Researcher: An exposed helical methionine marks this site on the regulatory protein MarR from Acidobacteriota.

The target sequence is: MRIDAFLQESPMFAVNRTARSFEALATRAFIVDDLNFLEGLVLATILFEAPRQVKPSQLAEAFSTTRGNISHSLSSLEGKGLVQRKIDPADARAYLLTLKPTGKKCAMRVIAAFDKMQKDFEKKVGKAALKEALTVMRALDELAISSQH

The starting minibinder is: SFEEEMEELDREFDNLDPDNEEAMDEMERELRRARKRLKKAHRRAGGEEGEELADYVEYVELMIHVVRRMKYIYDVKVEENGDGGRRRRRRRR

Folding the sequences together gives this model.
């Protein structure tokens, strides 16, 4: 079919399809902890950045999503007993984010799942090809972000 | 006891400085030693004690995964900073 040939040569399609496939794969890995993809990323980031504080705006920027989506994810994680928000004693308009014990274990499982996926990808395509692909993806992502206006 | 050991490992993990390569190497060594002791105890145990020890083994294995990932990220940041981290950079992980 003619559309198939166009799509095979389209970076926009290839990246979009791959992102959906990876999100589905990650959601499958996170289902044991009742986490969606963004929730898993938020937990993993809080764990990696500890004891450094992470602001919702930093999460929104890092994941190319809105502060509203981050706020909803944090509320969901707090309702699941995985994250705690406290008023920052140094800034009453800000929150400090910490992982509860269950949330820490969930975050560690998310990181282990990403590690396994990376090892599987490396076996499939090789480390050098994967590193080159990541370099290209960063360049395309930067182009897309700068073109949003 | 294993419970006390797990609490201490958990505390050390929480206070691990992700910018201190020596501390991360030490942490991984401690976790590997604990994993070895836990697995030995688990092979001899059954019932509820065996299930508890299996949970401890799983938790330690997760901590090892995270420490190894922290070390990987450290190495990547050192490479991006060029000569600033050259003296501490290791090719082996």
């Amino acid at each position: 079919m003619r559309i198939d040939a166009f799509l095979q040569e389209s970076p926009m399609f290839a990246v979009n399809r791959t992102a959906r496939s990876f999100e589905a794969l990650a959601t499958r890995a996170f289902i044991v902890d009742d986490l969606n993809f963004l929730e898993g990323l938020v937990l993993a980031t809080i764990l990696f950045e500890a004891p450094r504080q992470v602001k919702p705006s930093q999460l929104a920027e890092a994941f190319s999503t809105t502060r509203g989506n981050i706020s909803h994810s944090l509320s969901s994680l707090e309702g699941k007993g995985l994250v705690q928000r406290k008023i920052d004693p140094a800034d009453a308009r800000a929150y400090l984010l910490t992982l509860k014990p269950t949330g820490k274990k969930c975050a560690m499982r998310v990181i282990a799942a990403f590690d396994k996926m990376q090892k599987d990808f490396e076996k499939k395509v090789g480390k050098a090809a994967l590193k080159e692909a990541l370099t290209v993806m960063r360049a395309l992502d930067e182009l897309a972000i700068s073109s949003q206006h | 006891s294993f419970e006390e050991e797990m609490e201490e490992l958990d505390r050390e993990f929480d206070n691990l400085d992700p910018d201190n390569e020596e501390a991360m190497d030490e942490m991984e060594r401690e976790l590997r030693r604990a994993r070895k002791r836990l697995k030995k105890a688990h092979r001899r145990a059954g019932g509820e004690e065996g299930e508890e020890l299996a949970d401890y083994v799983e938790y330690v294995e997760l901590m090892i995964h995270v420490v190894r990932r922290m070390k990987y990220i450290y190495d990547v940041k050192v490479e991006e900073n060029g000569d600033g981290g050259r003296r501490r950079r290791r090719r082996r992980r």

How do they meet?

Modeller: The binder's third helix lies across target Met108, Ile111 and Phe48, while its first helix reaches target Lys104. All structures and binding outcomes here are computed, not measured.

Researcher: In the binder's third helix, Val66 touches target Leu47, Met108 and Ile111, while Arg69 touches target Phe48 and bonds with Asp115 and Gln118. Does V66M with R69L impair binding?

Modeller: Yes, predicted binding is impaired. Both replacements keep their packing, but leucine cannot make arginine's polar bonds, which may contribute.

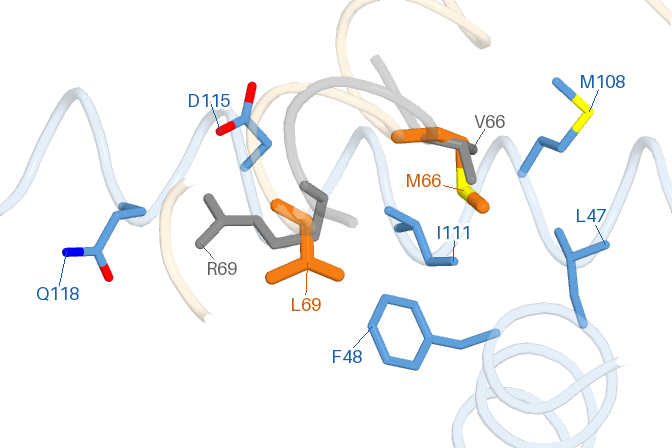
V66M and R69L near target Met108 and Asp115, with old side chains gray, new ones orange and target residues blue. These views use one predicted model apiece and draw its polar contacts as dashes; a bond that most other predictions lack is treated as absent in the text.

Researcher: First-helix Asp10 forms a salt bridge with target Lys104; third-helix Tyr72 has no lasting contact. Would D10I with Y72M raise or lower binding?

Modeller: Lower it, most likely. Neither replacement engages the target, and the lost charge pair is a plausible cause.

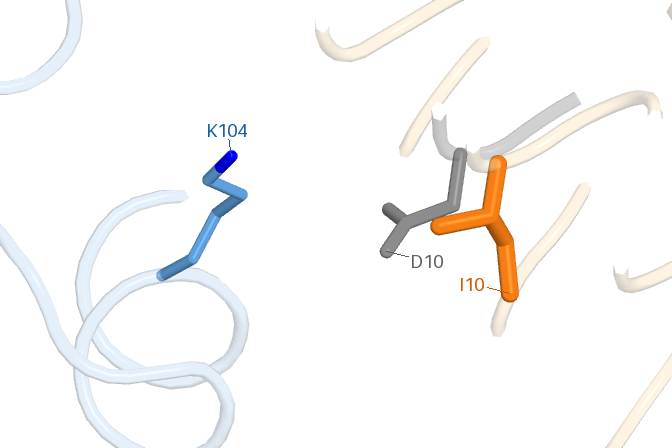
D10I beside target Lys104.

Researcher: Third-helix Leu62 rests against target Lys105, Met108 and Arg109. Would L62W, V66I and R69N disrupt binding?

Modeller: Yes, severely, in the prediction. No reliable bound arrangement emerges, so contacts cannot identify the culprit.

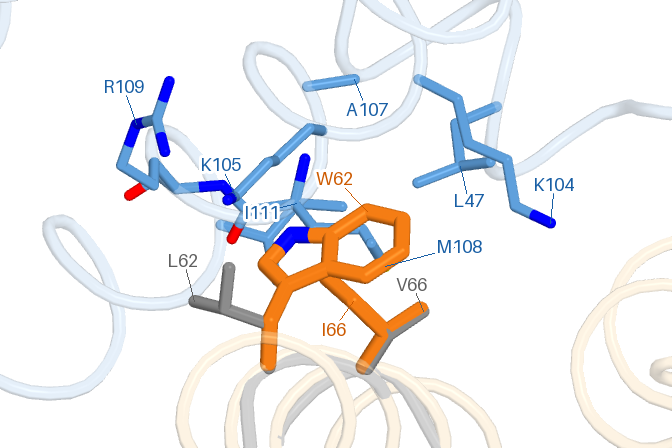
L62W and V66I overlaid on the earlier design's pose, near target Met108 and Ile111.

Researcher: Third-helix His65 touches target Ala112 and hydrogen-bonds to Asp115. With L62M and H65W, does the binder hold on differently?

Modeller: Yes, its modelled hold is far weaker and its placement uncertain. Tryptophan might crowd the site, but either change could be responsible.

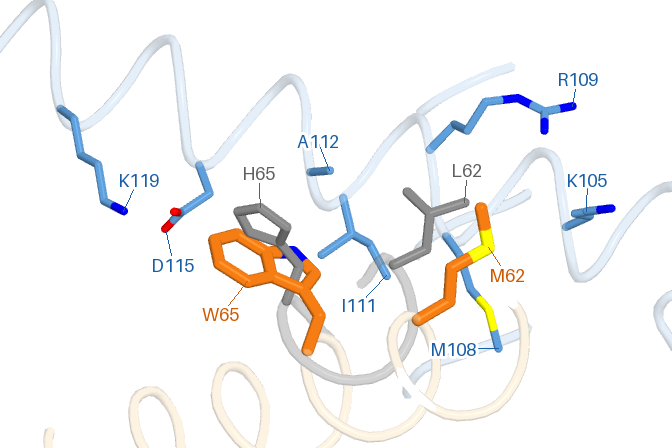
L62M and H65W near target Met108 and Asp115.

Researcher: Third-helix Met63 touches target Met108. Does L62F with M63Q impair binding?

Modeller: Yes, predicted binding falls sharply, with no dependable pose. Added bulk and polarity may suit this greasy patch poorly.

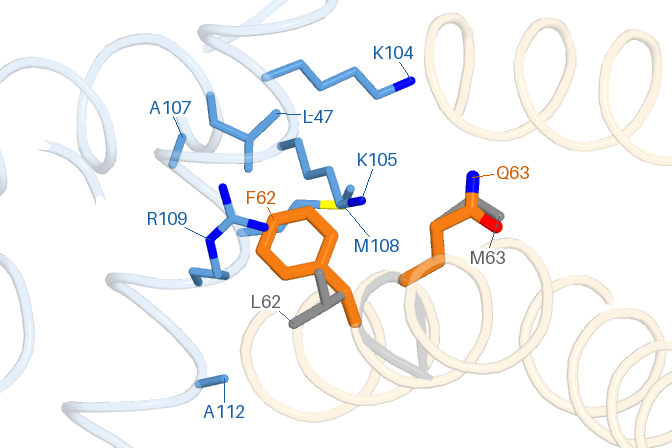
L62F and M63Q overlaid on the earlier design's pose, around target Met108.

Researcher: Binder loop residues Pro18 and Arg89 make no steady contact. Would P18K with R89A raise or lower binding?

Modeller: Raise it, most likely, and this variant becomes the baseline. Lys18 lies against target Phe48 and hydrogen-bonds to the backbone of Leu47 and Ala50. Backbone oxygens are good partners for lysine's amino group, which probably explains the gain, since binder Ala89 stays unengaged.

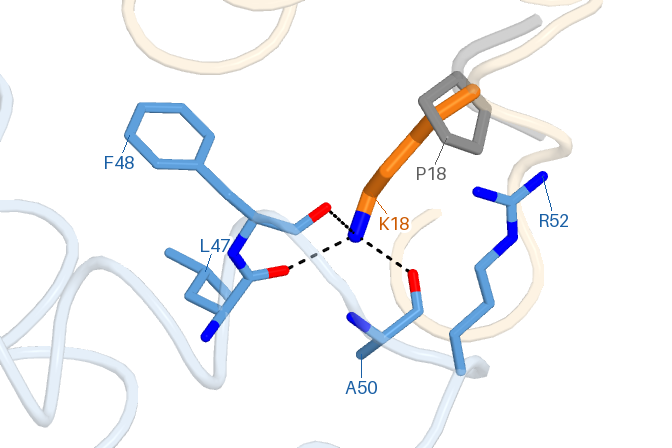
P18K beside target Leu47, Phe48 and Ala50.

Researcher: Binder loop residue Asp19 pairs with target Arg52. Would D19R with L62F disrupt binding?

Modeller: Yes, a large loss is predicted, and the placement is unresolved. Charge reversal could repel Arg52, compounding any crowding from phenylalanine.

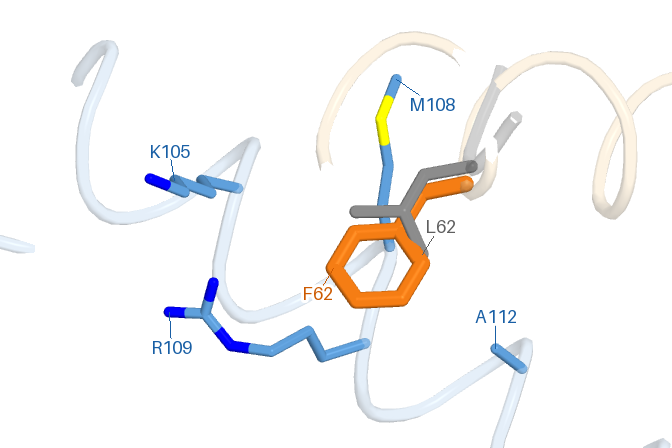
L62F near target Met108 and Arg109.

Researcher: Binder loop residue Leu16 grazes target Pro51, and binder His65 still bonds to Asp115. Do L16Y and H65F alter the hold?

Modeller: Yes, the expected hold weakens. Tyr16 finds no partner, while Phe65 touches target Ala112 and Asp115 without the hydrogen bond, a possible reason.

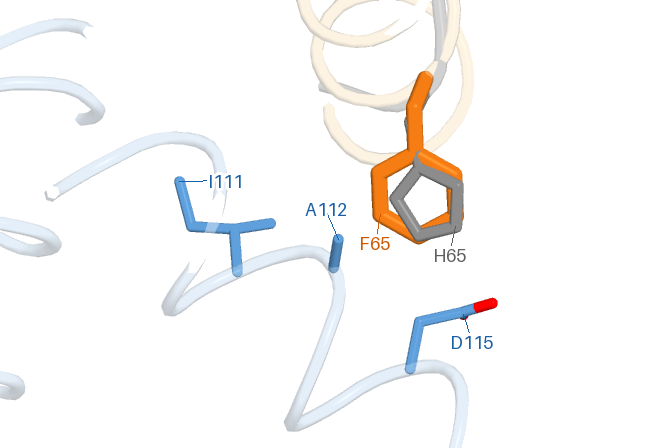
H65F beside target Ala112 and Asp115.

Researcher: Third-helix Glu58 only brushes target Lys105. Does E58K with L62F impair binding?

Modeller: Yes, computed binding is impaired. Lys58 makes no stable contact, and Phe62 trades target Lys105 for Ala112. The ring may fit less well, and lysine adds positive charge near an already positive surface.

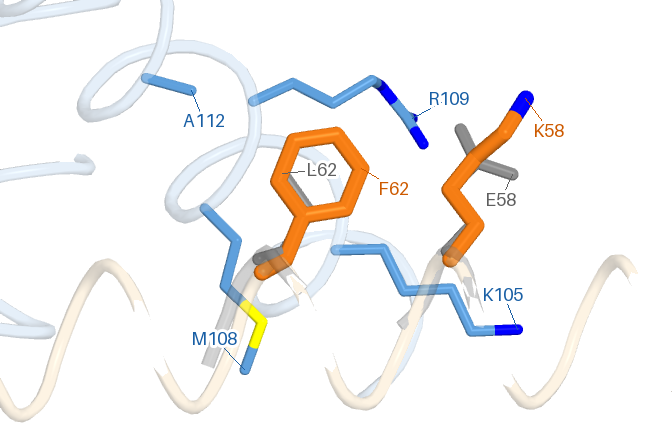
E58K and L62F near target Lys105, Arg109 and Ala112.

Researcher: First-helix Phe13 touches target Lys104 and Met108; third-helix Met70 touches target Phe48. Would F13Y, V66A and M70R disrupt binding?

Modeller: Yes, modelled binding is badly disrupted, with no trustworthy pose. Alanine could leave a gap in the central packing, but these changes cannot be separated.

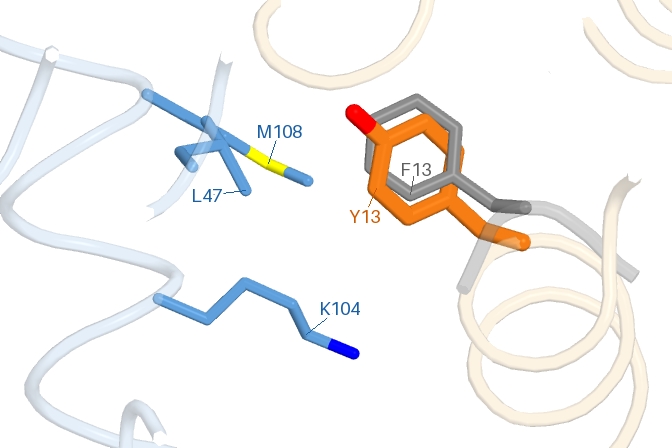
F13Y near target Lys104 and Met108.

Researcher: Binder Phe13 and Val66 both meet target Met108, and binder Arg69 pairs with Asp115. Do F13D, V66W and R69E alter the hold?

Modeller: Not really; it is predicted to be about the same, so the baseline stays. The binder sits differently: Asp13 pairs with target Lys86, Glu69 disengages, and Trp66 meets target Phe48, Ile111 and Ala112 while hydrogen-bonding to Asp115. These contacts may offset the losses.

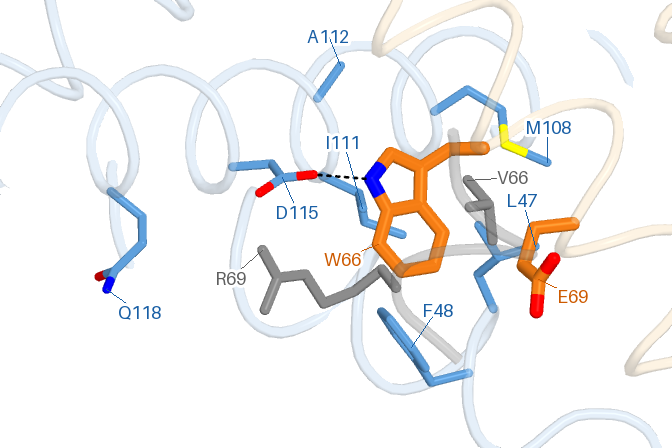
V66W and R69E near target Phe48, Ile111 and Asp115.

Researcher: First-helix Glu12 has no steady partner, binder Lys18 bonds to the target backbone, and binder Met70 touches Phe48. Do E12R, K18P and M70R impair binding?

Modeller: No, they improve predicted binding and become the baseline. Arg70 takes over the hydrogen bonds to target Leu47 and Ala50 while lying against Phe48. Restored Pro18 touches target Pro51, Arg12 stays free, and binder Arg68 now pairs with target Asp115. Reaching that backbone from a helix may be steadier than from a loop, though no change is isolated.

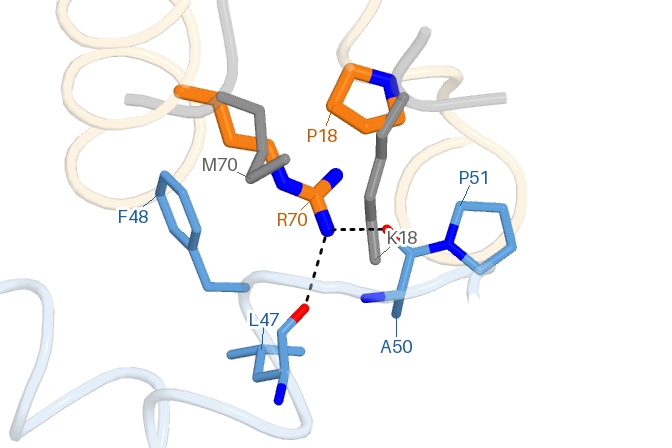
K18P and M70R near target Leu47, Phe48, Ala50 and Pro51.

Researcher: First-helix Asp14 pairs with target Lys104, while binder Leu62 and Val66 flank Met108. Would D14E, L62A and V66F raise or lower binding?

Modeller: Lower it greatly, the prediction says. Glu14 keeps the bridge and Phe66 adds target Leu47 and Phe48, but Ala62 reaches only Met108. Extra bulk at one position apparently cannot replace packing lost at another.

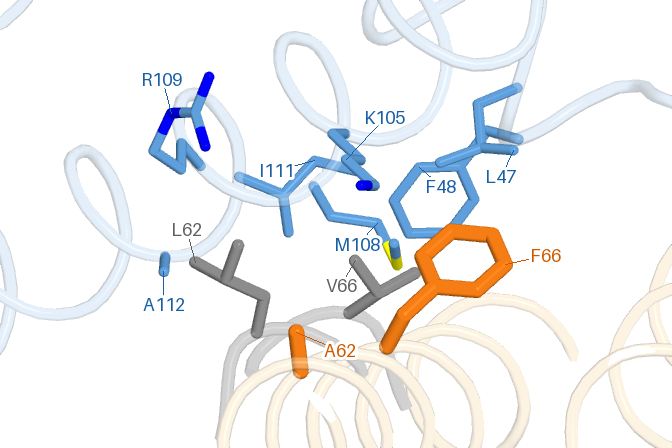
V66F and L62A near target Phe48 and Met108.

Researcher: In the third helix, Glu58 now pairs with target Arg109, Tyr59 touches target Lys105 and Met108, and Arg69 touches target Ile111 and Asp115. Would E58Y, Y59S and R69Y disrupt binding?

Modeller: Yes, computed binding drops. Tyr58 leans on Arg109, Ser59 hydrogen-bonds to Lys105, and Tyr69 adds target Phe114 and Gln118. Losing the salt bridge and the ring against Met108 may outweigh these gains.

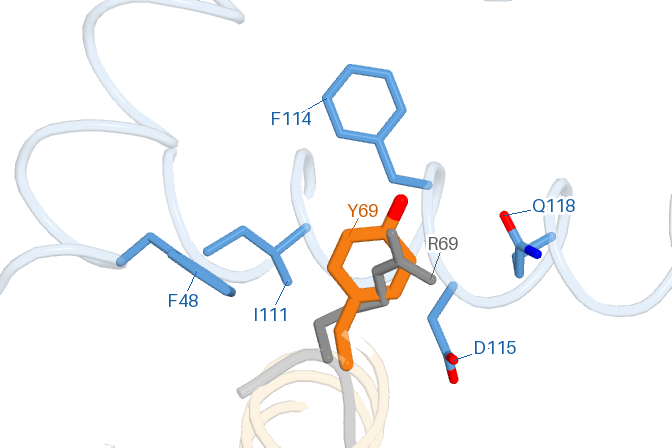
R69Y near target Phe114, Asp115 and Gln118.

Researcher: Third-helix Glu61 has no regular partner, whereas Arg70 bonds to the target backbone. Do E61D and R70F alter the hold?

Modeller: Yes, it is expected to loosen greatly. Asp61 remains free; Phe70 touches target Phe48 but cannot donate those hydrogen bonds, suggesting packing alone is insufficient here.

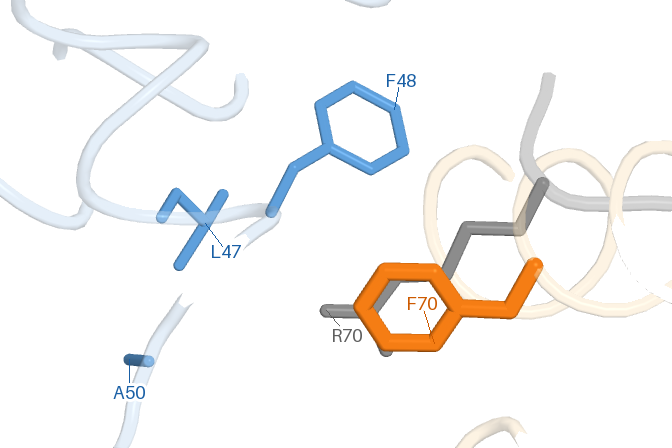
R70F beside target Leu47, Phe48 and Ala50.

Researcher: Third-helix His65 and Arg68 both bond to target Asp115. Does H65L with R68Y impair binding?

Modeller: Yes, predicted binding is heavily impaired. Leu65 merely packs against target Ala112 and Asp115, and Tyr68 loses contact. Removing the acid's polar partners probably hurts, even though binder Arg69 pairs with it instead.

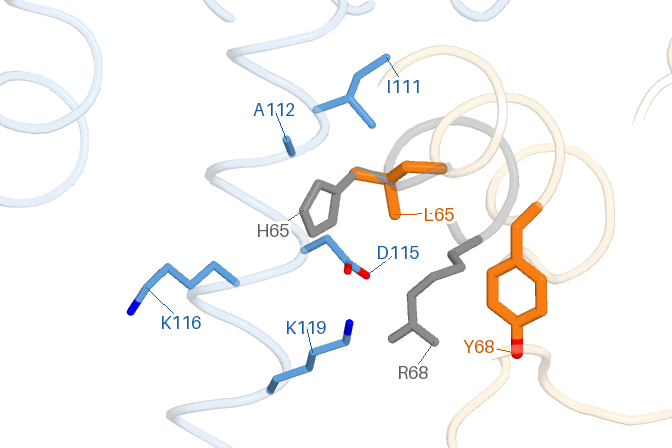
H65L and R68Y near target Ala112 and Asp115.

Researcher: Second-helix Glu21 and third-helix Asp75 have no lasting target contacts. Would E21D with D75E raise or lower binding?

Modeller: Lower it sharply, in the prediction. Neither replacement engages the target. Target Asp115 switches from binder Arg68 to Arg69, but the contacts do not explain so large a loss.

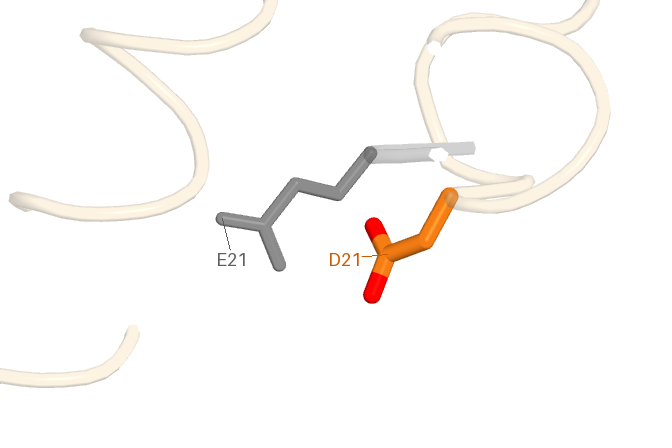
E21D, with no target residue close enough to draw.

Researcher: Binder Leu16 skims target Ala50 and Pro51, Arg70 bonds to the target backbone, and binder Glu79 pairs with target Lys131. Would L16I, R70K and E79D disrupt binding?

Modeller: Yes, modelled binding weakens. Ile16 grazes Pro51 and Lys70 retains arginine's contacts, but the shorter Asp79 misses Lys131. That lost bridge may matter, although the changes are not separated.

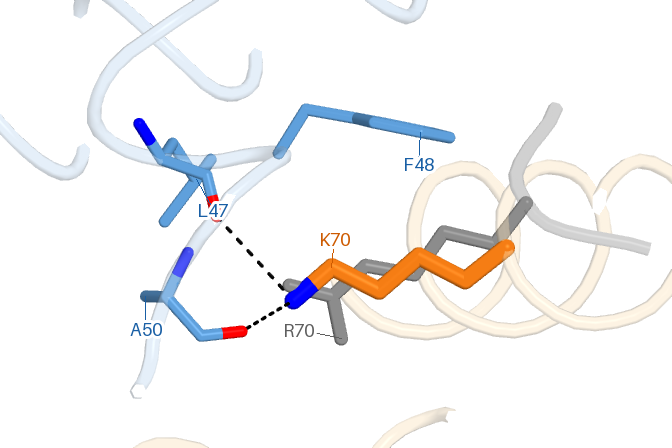
R70K beside target Leu47, Phe48 and Ala50.

Researcher: Which design comes out best?

Modeller: The one carrying E12R, M70R and R89A, with Pro18 restored. Its interface is confidently modelled, and it is predicted to bind far better than the start.

Its sequence is: SFEEEMEELDRRFDNLDPDNEEAMDEMERELRRARKRLKKAHRRAGGEEGEELADYVEYVELMIHVVRRRKYIYDVKVEENGDGGRRRARRRR

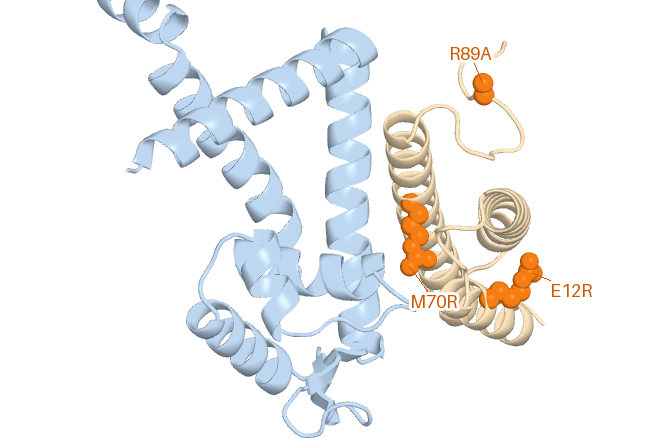
The final complex, with the target pale blue, the binder pale orange and side chains differing from the start as orange spheres.

Researcher: What does this target want from a binder?

Modeller: The predictions favor close nonpolar packing around target Met108 and Ile111, supplied by binder Phe13, Tyr59, Leu62 and Val66. They also favor a long, positive hydrogen-bond donor lying against target Phe48 and reaching the backbone of Leu47 and Ala50, as binder Arg70 does.

Around that core, binder His65 and Arg68 give target Asp115 polar partners, while binder acids at 10, 14, 58 and 79 meet target Lys104, Arg109 and Lys131.

The predictions argue against replacing binder Leu62, putting greasy residues at 65, substituting phenylalanine for Arg70, or removing those charge pairs. Every variant combines changes, so these preferences remain inferences, and even conservative changes away from the interface can be costly.